Student: How can a small helical binder grip exposed strands where tyrosines lie between charged side chains? The target is an N-acetyltransferase family protein from Actinoalloteichus, possibly just one domain.

Target sequence: MGAAPGRCHRPGAAVPRRRGRGGCRGYAYAGSWRDKPAYRHTVEDSIYVRPDRTGLGIGGALLSRLLGECARAGARRMIAVIADSGDASSTELHRRHGFTEVGRLVGVGFKHGRWWDTALWQRPLGVAGWGAGPGVGEVSRPGG

Starting 80-residue minibinder: SPFPSRAMKRKFEIVQEVFKEQGPEAALRKARELLYPEISDPEARRRFERMLEELGKQGPSLDIFAFMGQLPAFMIEVAQ

Co-folded model of the target and the binder:
Amino acid sequence: MGAAPGRCHRPGAAVPRRRGRGGCRGYAYAGSWRDKPAYRHTVEDSIYVRPDRTGLGIGGALLSRLLGECARAGARRMIAVIADSGDASSTELHRRHGFTEVGRLVGVGFKHGRWWDTALWQRPLGVAGWGAGPGVGEVSRPGG
Amino acid sequence: SPFPSRAMKRKFEIVQEVFKEQGPEAALRKARELLYPEISDPEARRRFERMLEELGKQGPSLDIFAFMGQLPAFMIEVAQ
């Protein structure tokens, strides 16, 4: 099963040159949810966008591409593991791309002297009821 | 599974944290330590070394997004 792309998001070729031009604005990749064979069709995303470049659609472009690549590689579900740290940007990004919250793990993280919940979100992947290409938002009722 | 294992993702996370805490040179060393052994093809190993060398030429100017924008993508391409 092919690996999801991890390439950074770059500006188009027509962008004027300047220091930092062509630098990576964000990156994404997916990996196995668990390392047992039973989970070989389930992946978890990782998406990172430069803090000074948020709000420009970079996360959406990365996630849309990642969804398409993972579906083509045979993944059937994508999971997003989102720390409940007060920043709703990851949650909103995933919701807009067809993820639904399926659970919350209470107090399972500890960082900066505080306990944090972890929200579990997921969406289906594959050809059933959805276009083969990236970038098409899912608007149908959930099939699964 | 052709997707990177959960264990491989952990190695990406370790390298990322080393970059944050100790800077780009330490992260390049850690990447070699943890990820070079995951590559079996000799030509892919040479490509890996060249990628790290090119990143290292940026010196202190190498930022974490430039680094992490290339490293996981390379490993996903070559690790089978």

Tutor: It has to cover nonpolar surface while accommodating nearby charges. All structures and binding outcomes here are computed predictions, not measurements.

Student: In the binder's first helix, Q16 hydrogen-bonds to target Y27. In its fourth, F65 rests against target C24, G26, Y27 and Y48 through P51. Does Q16->R with F65->Y bind more strongly or weakly?

Tutor: More strongly, by prediction, so this becomes the current lead. R16 lies against target Y48, Y65 hydrogen-bonds to target V49's backbone, and binder E13 gains hydrogen bonds to target Y29 and Y48. Neither mutation can take sole credit.

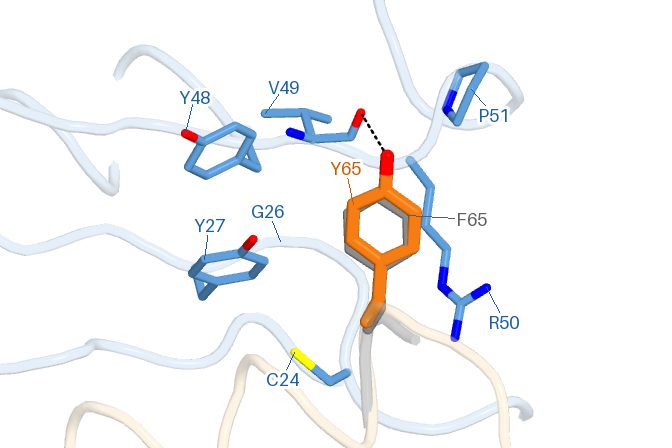
F65->Y beside target Y27 and Y48 through P51, with the old side chain gray, the new orange and the target blue. Throughout, dashed lines are the polar contacts of just the one model drawn; some don't hold up in repeat predictions, and the text doesn't count them.

Student: Binder P4, in a loop, touches target A30, G31 and S32; M68 touches target Y27; E77 grazes target H9. Do P4->L, M68->F and E77->N strengthen binding?

Tutor: No, predicted binding is far weaker. The pose shifts, L4 reaches target Y29, F68 stays on Y27, and N77 has no steady partner. Losing proline's rigidity may contribute.

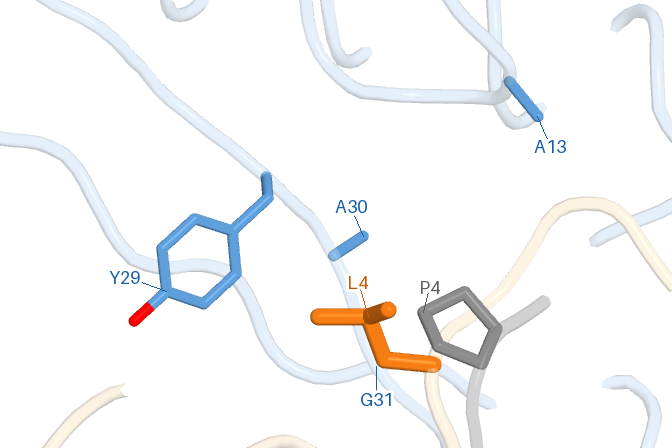
P4->L near target Y29, A30 and G31.

Student: Binder K9, in the first helix, touches target Y29 and G31 and forms a salt bridge with E44. Would K9->P, with Y65->F and M68->D beside target Y27, change binding?

Tutor: Yes, it is predicted to be far weaker, with no reliable pose. Proline can disrupt a helix and aspartate is costly to bury, so either could be responsible.

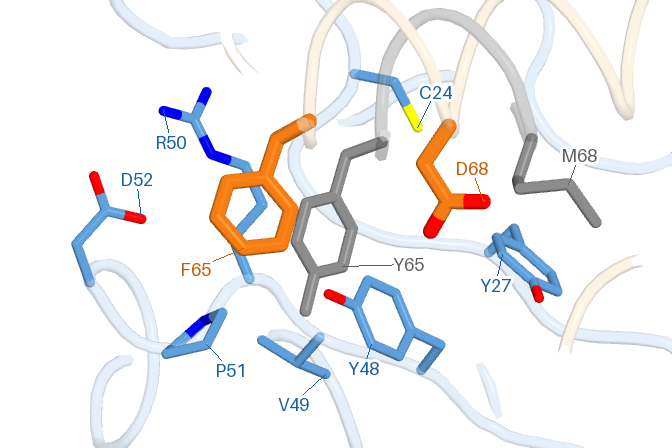
Y65->F and M68->D near target Y27, Y48 and R50.

Student: Binder A79, in the tail, has no lasting target contact. Is A79->Y expected to enhance or reduce affinity?

Tutor: Neither is expected. The tyrosine finds no steady partner either.

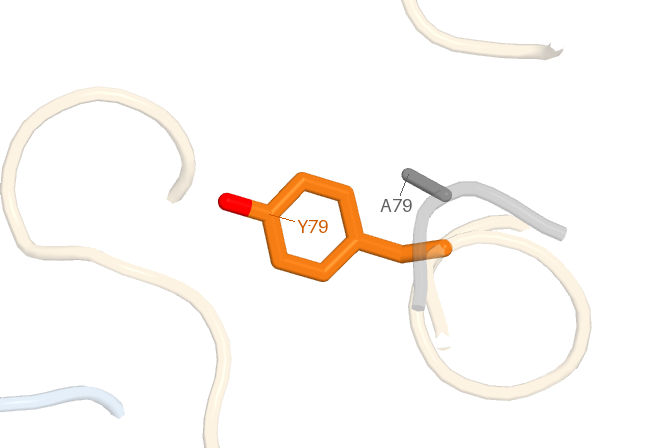
A79->Y, with no target residue close enough to draw.

Student: Does K9->V, replacing the lysine paired with target E44, weaken or strengthen binding?

Tutor: It greatly weakens predicted binding. The binder adopts a different pose, with V9 touching only target Y29. The lost contacts alone may not explain so large a drop.

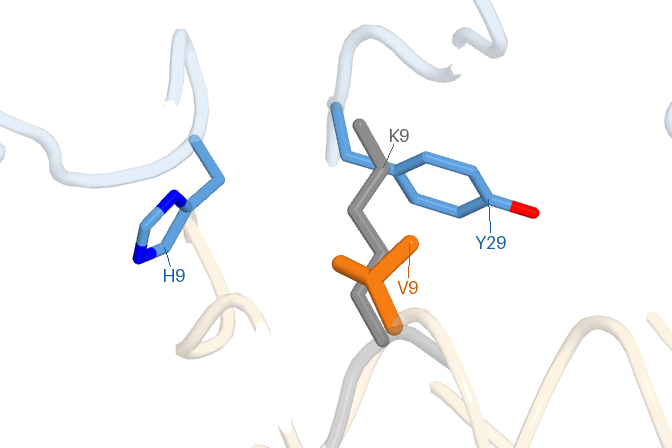
K9->V near target H9 and Y29, with the old binder laid onto the new pose.

Student: Binder loop residue D63 forms a salt bridge with target R50. Is a design with D63->S, K9->R by target E44 and M68->I by target Y27 stronger or weaker?

Tutor: Weaker, in the prediction. R9 keeps the salt bridge and I68 still touches Y27, but S63 only brushes target G22 and C24, and the pose shifts. Losing the R50 pairing is one plausible cost.

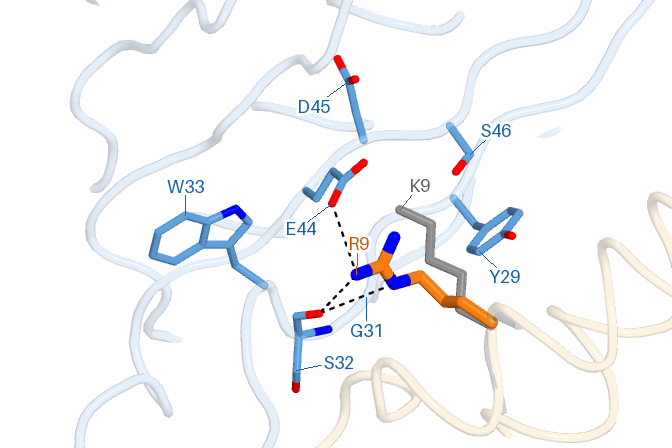
K9->R near target Y29, S32 and E44.

Student: Binder P72, in the fourth helix, sits against target Y29. Does P72->V strengthen binding?

Tutor: Yes, predicted binding improves, making this the current lead. V72 still meets Y29, and binder R6 gains contact with target D35, though binder K9 and E13 each lose a hydrogen bond. Valine probably helps by restoring the helix's backbone NH while staying nonpolar.

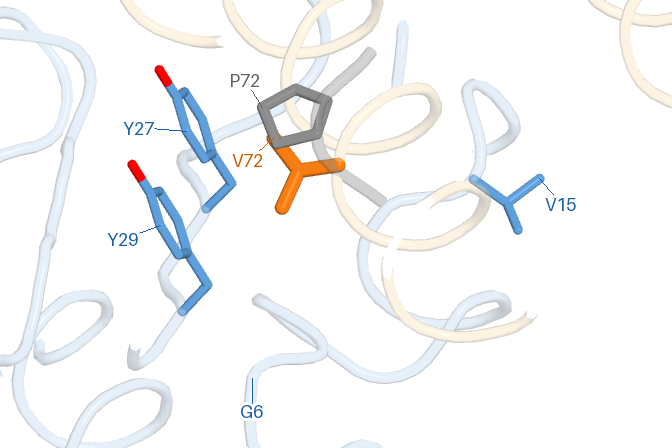
P72->V near target Y27 and Y29.

Student: Binder P2 touches target G2, E13 hydrogen-bonds to target Y48, and M68 covers target Y27. Would P2->W, E13->N and M68->L alter binding?

Tutor: Yes, modelled binding is weaker. N13 and L68 keep their partners, while W2 reaches target H9, R40 and S32 in a shifted pose. These contacts don't identify the cause.

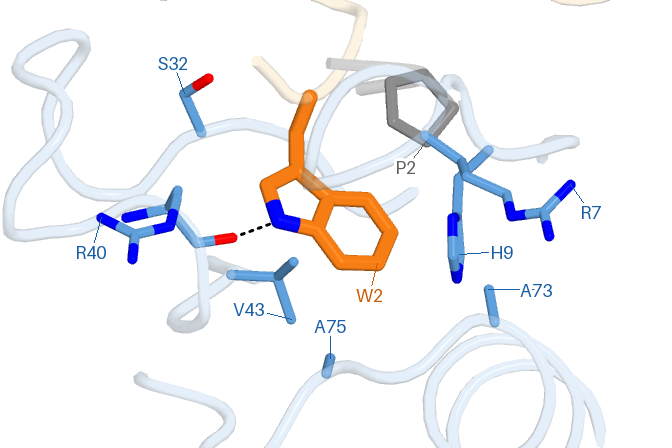
P2->W near target H9, S32 and R40, with the old binder laid onto the new pose.

Student: Binder S5 grazes target S32 and D35, R6 hydrogen-bonds with target W33's backbone and D35, and E77 has no steady partner. Should S5->D, R6->D and E77->D enhance or reduce affinity?

Tutor: They are expected to reduce it sharply. D5 and D6 both sit close to target D35, suggesting repulsion between negative charges. D77 remains without a partner.

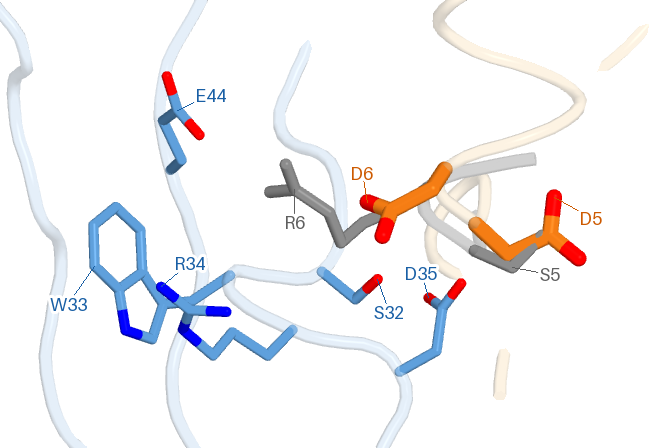
S5->D and R6->D near target D35 and E44.

Student: With V72 now present and A79 still making no steady contact, does A79->Y weaken or strengthen binding?

Tutor: Neither; predicted binding holds steady. The pose shifts, but Y79 again settles against nothing.

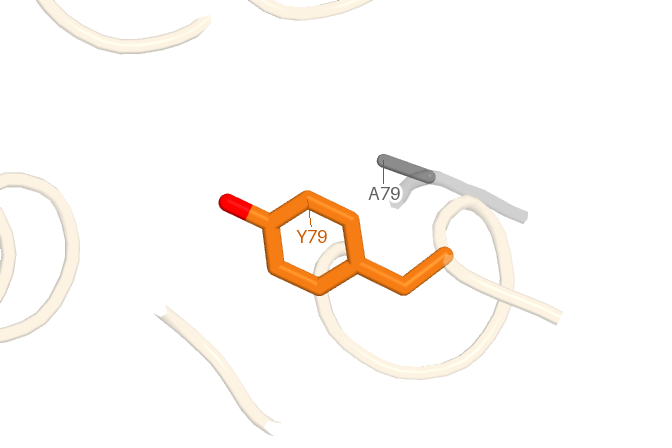
A79->Y, with no target residue near enough to show.

Student: Binder I76, in the fourth helix, rests on target Y29. Is I76->D stronger or weaker than the current lead?

Tutor: Far weaker, by prediction. The pose moves, and D76 only skims target R7. A carboxylate is probably a poor substitute for a hydrocarbon against an aromatic ring.

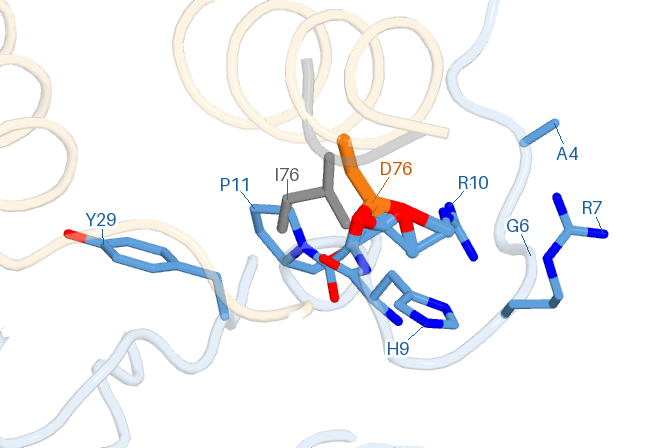
I76->D near target R7 and Y29.

Student: Binder K9 contacts target Y29 and E44, while A79 and Q80 have no steady partners. Do K9->T, A79->Y and Q80->G strengthen binding?

Tutor: Yes, predicted binding strengthens, and all three enter the current lead. T9 keeps Y29 but loses the salt bridge. In a shifted pose, Y79 lies against target R10 with a backbone hydrogen bond, binder F3 reaches target P11, and V72 adds target Y27. Since A79->Y alone changed little, the mutations may cooperate. The lysine's salt bridge is dispensable here, and why valine fared so differently from threonine is unclear.

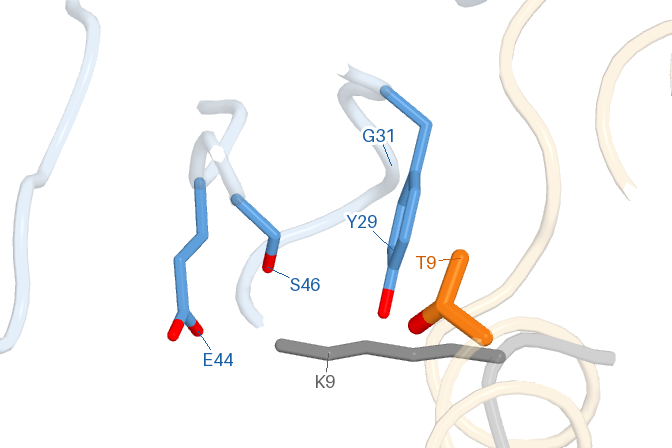
K9->T near target Y29 and E44.

Student: Binder Y65 now touches target Y27 and Y48 through P51. Would Y65->F make a difference?

Tutor: Essentially none is predicted. F65 keeps the same neighbors, suggesting that the ring matters more than the hydroxyl. The current lead retains tyrosine.

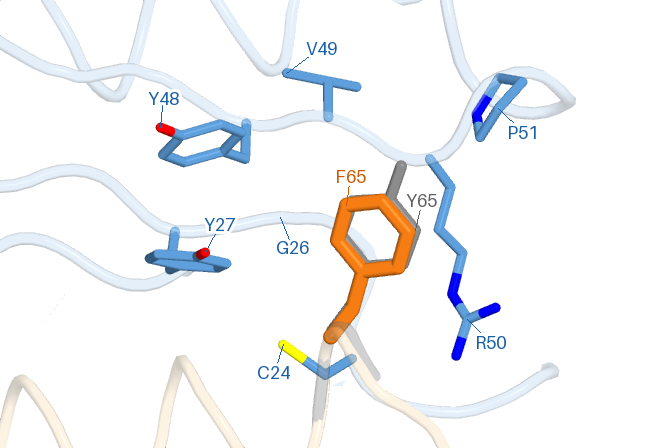
Y65->F beside target Y27, Y48 and P51.

Student: Binder R6 now has a salt bridge to target E44 and a backbone hydrogen bond to D35. Is R6->L expected to enhance or reduce affinity?

Tutor: Neither is expected, so arginine stays. L6 loses the salt bridge but keeps the backbone bond. The earlier aspartate design therefore probably suffered more from added negative charge than from losing arginine.

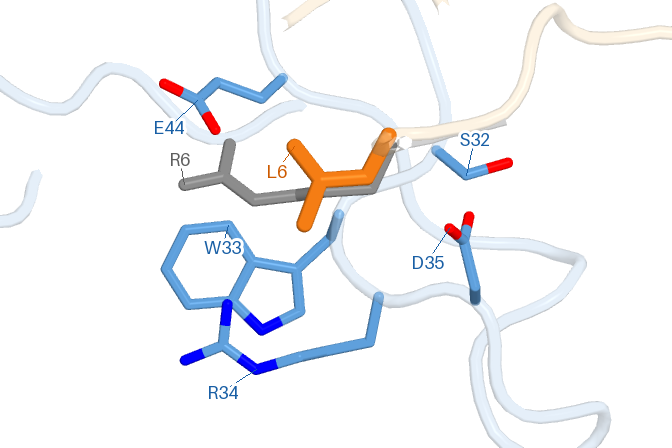
R6->L near target D35 and E44.

Student: Binder V72 touches target Y27 and Y29. Does V72->E weaken or strengthen binding?

Tutor: It weakens predicted binding drastically, leaving no trustworthy pose. Burying a charge against two aromatic rings is the likely penalty.

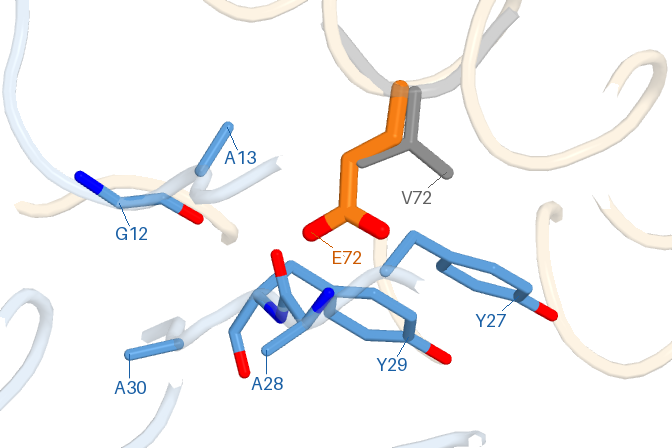
V72->E near target Y27 and Y29, with the variant laid onto the earlier design's pose.

Student: Binder P4 touches target G31 and shares a backbone hydrogen bond with S32. Is P4->Y stronger or weaker?

Tutor: Weaker, as modelled. Y4 still bonds to S32 but leans on target Y29 instead of G31. Leucine here also reached Y29, so a compact, rigid residue may fit this loop better.

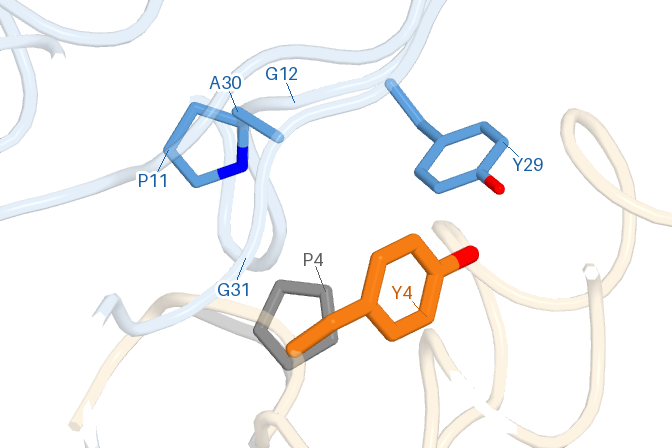
P4->Y near target Y29, A30 and G31.

Student: Binder I76 now lies against target G12 and A13. Does I76->L strengthen binding?

Tutor: No, predicted binding stays about the same, and isoleucine remains. L76 touches the same residues, suggesting that nonpolar character matters more than exact branching.

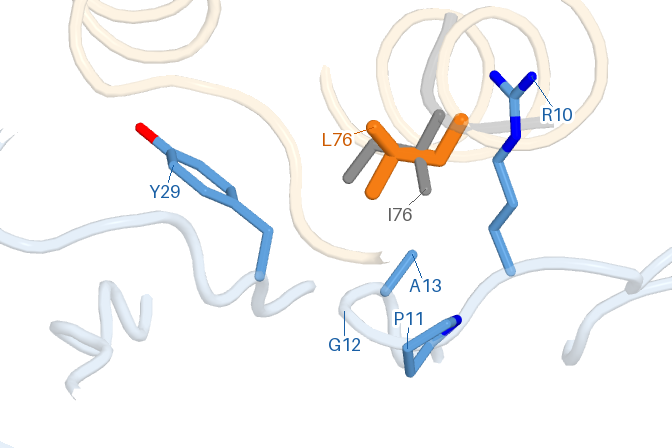
I76->L near target G12 and A13.

Student: Which design is best overall, and what does this target want?

Tutor: The best carries K9->T, Q16->R, F65->Y, P72->V, A79->Y and Q80->G. It has a confidently modelled interface and is predicted to bind far better than the start.

Final sequence: SPFPSRAMTRKFEIVREVFKEQGPEAALRKARELLYPEISDPEARRRFERMLEELGKQGPSLDIYAFMGQLVAFMIEVYG

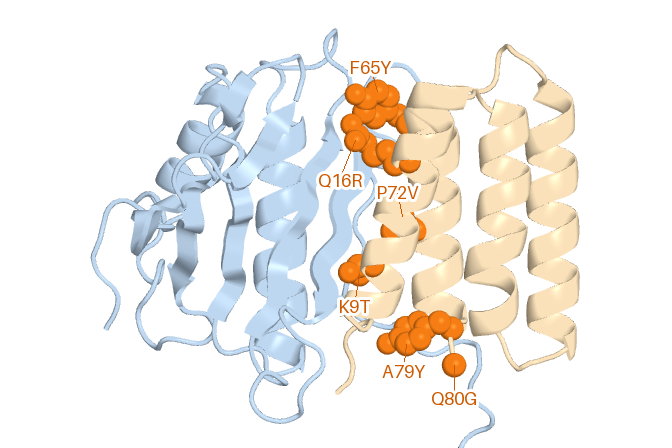
The final complex, with the target pale blue, the binder pale orange and side chains that differ from the start as orange spheres.

Tutor: The predictions favor nonpolar cover for the target's tyrosines: an aromatic ring at binder position 65 against target Y27 and Y48 through P51, and valine at 72 against Y27 and Y29. Position 76 takes isoleucine or leucine beside target G12 and A13. Binder M68 and F12 also cover the tyrosines and F3 fills the patch around target V43 and C70, though none was changed alone.

Around this core, they favor keeping binder P4 and the backbone hydrogen bonds to target S32 and D35. Binder D63 with target R50, R16 with Y48, T9 with Y29 and Y79 with R10 are worth retaining, though their individual contributions are uncertain. Salt bridges to target E44 appear optional. The things to avoid are negative charge at binder 72 or 76, and probably at 68 or beside target D35, bulky side chains at 4, and valine or probably proline at 9.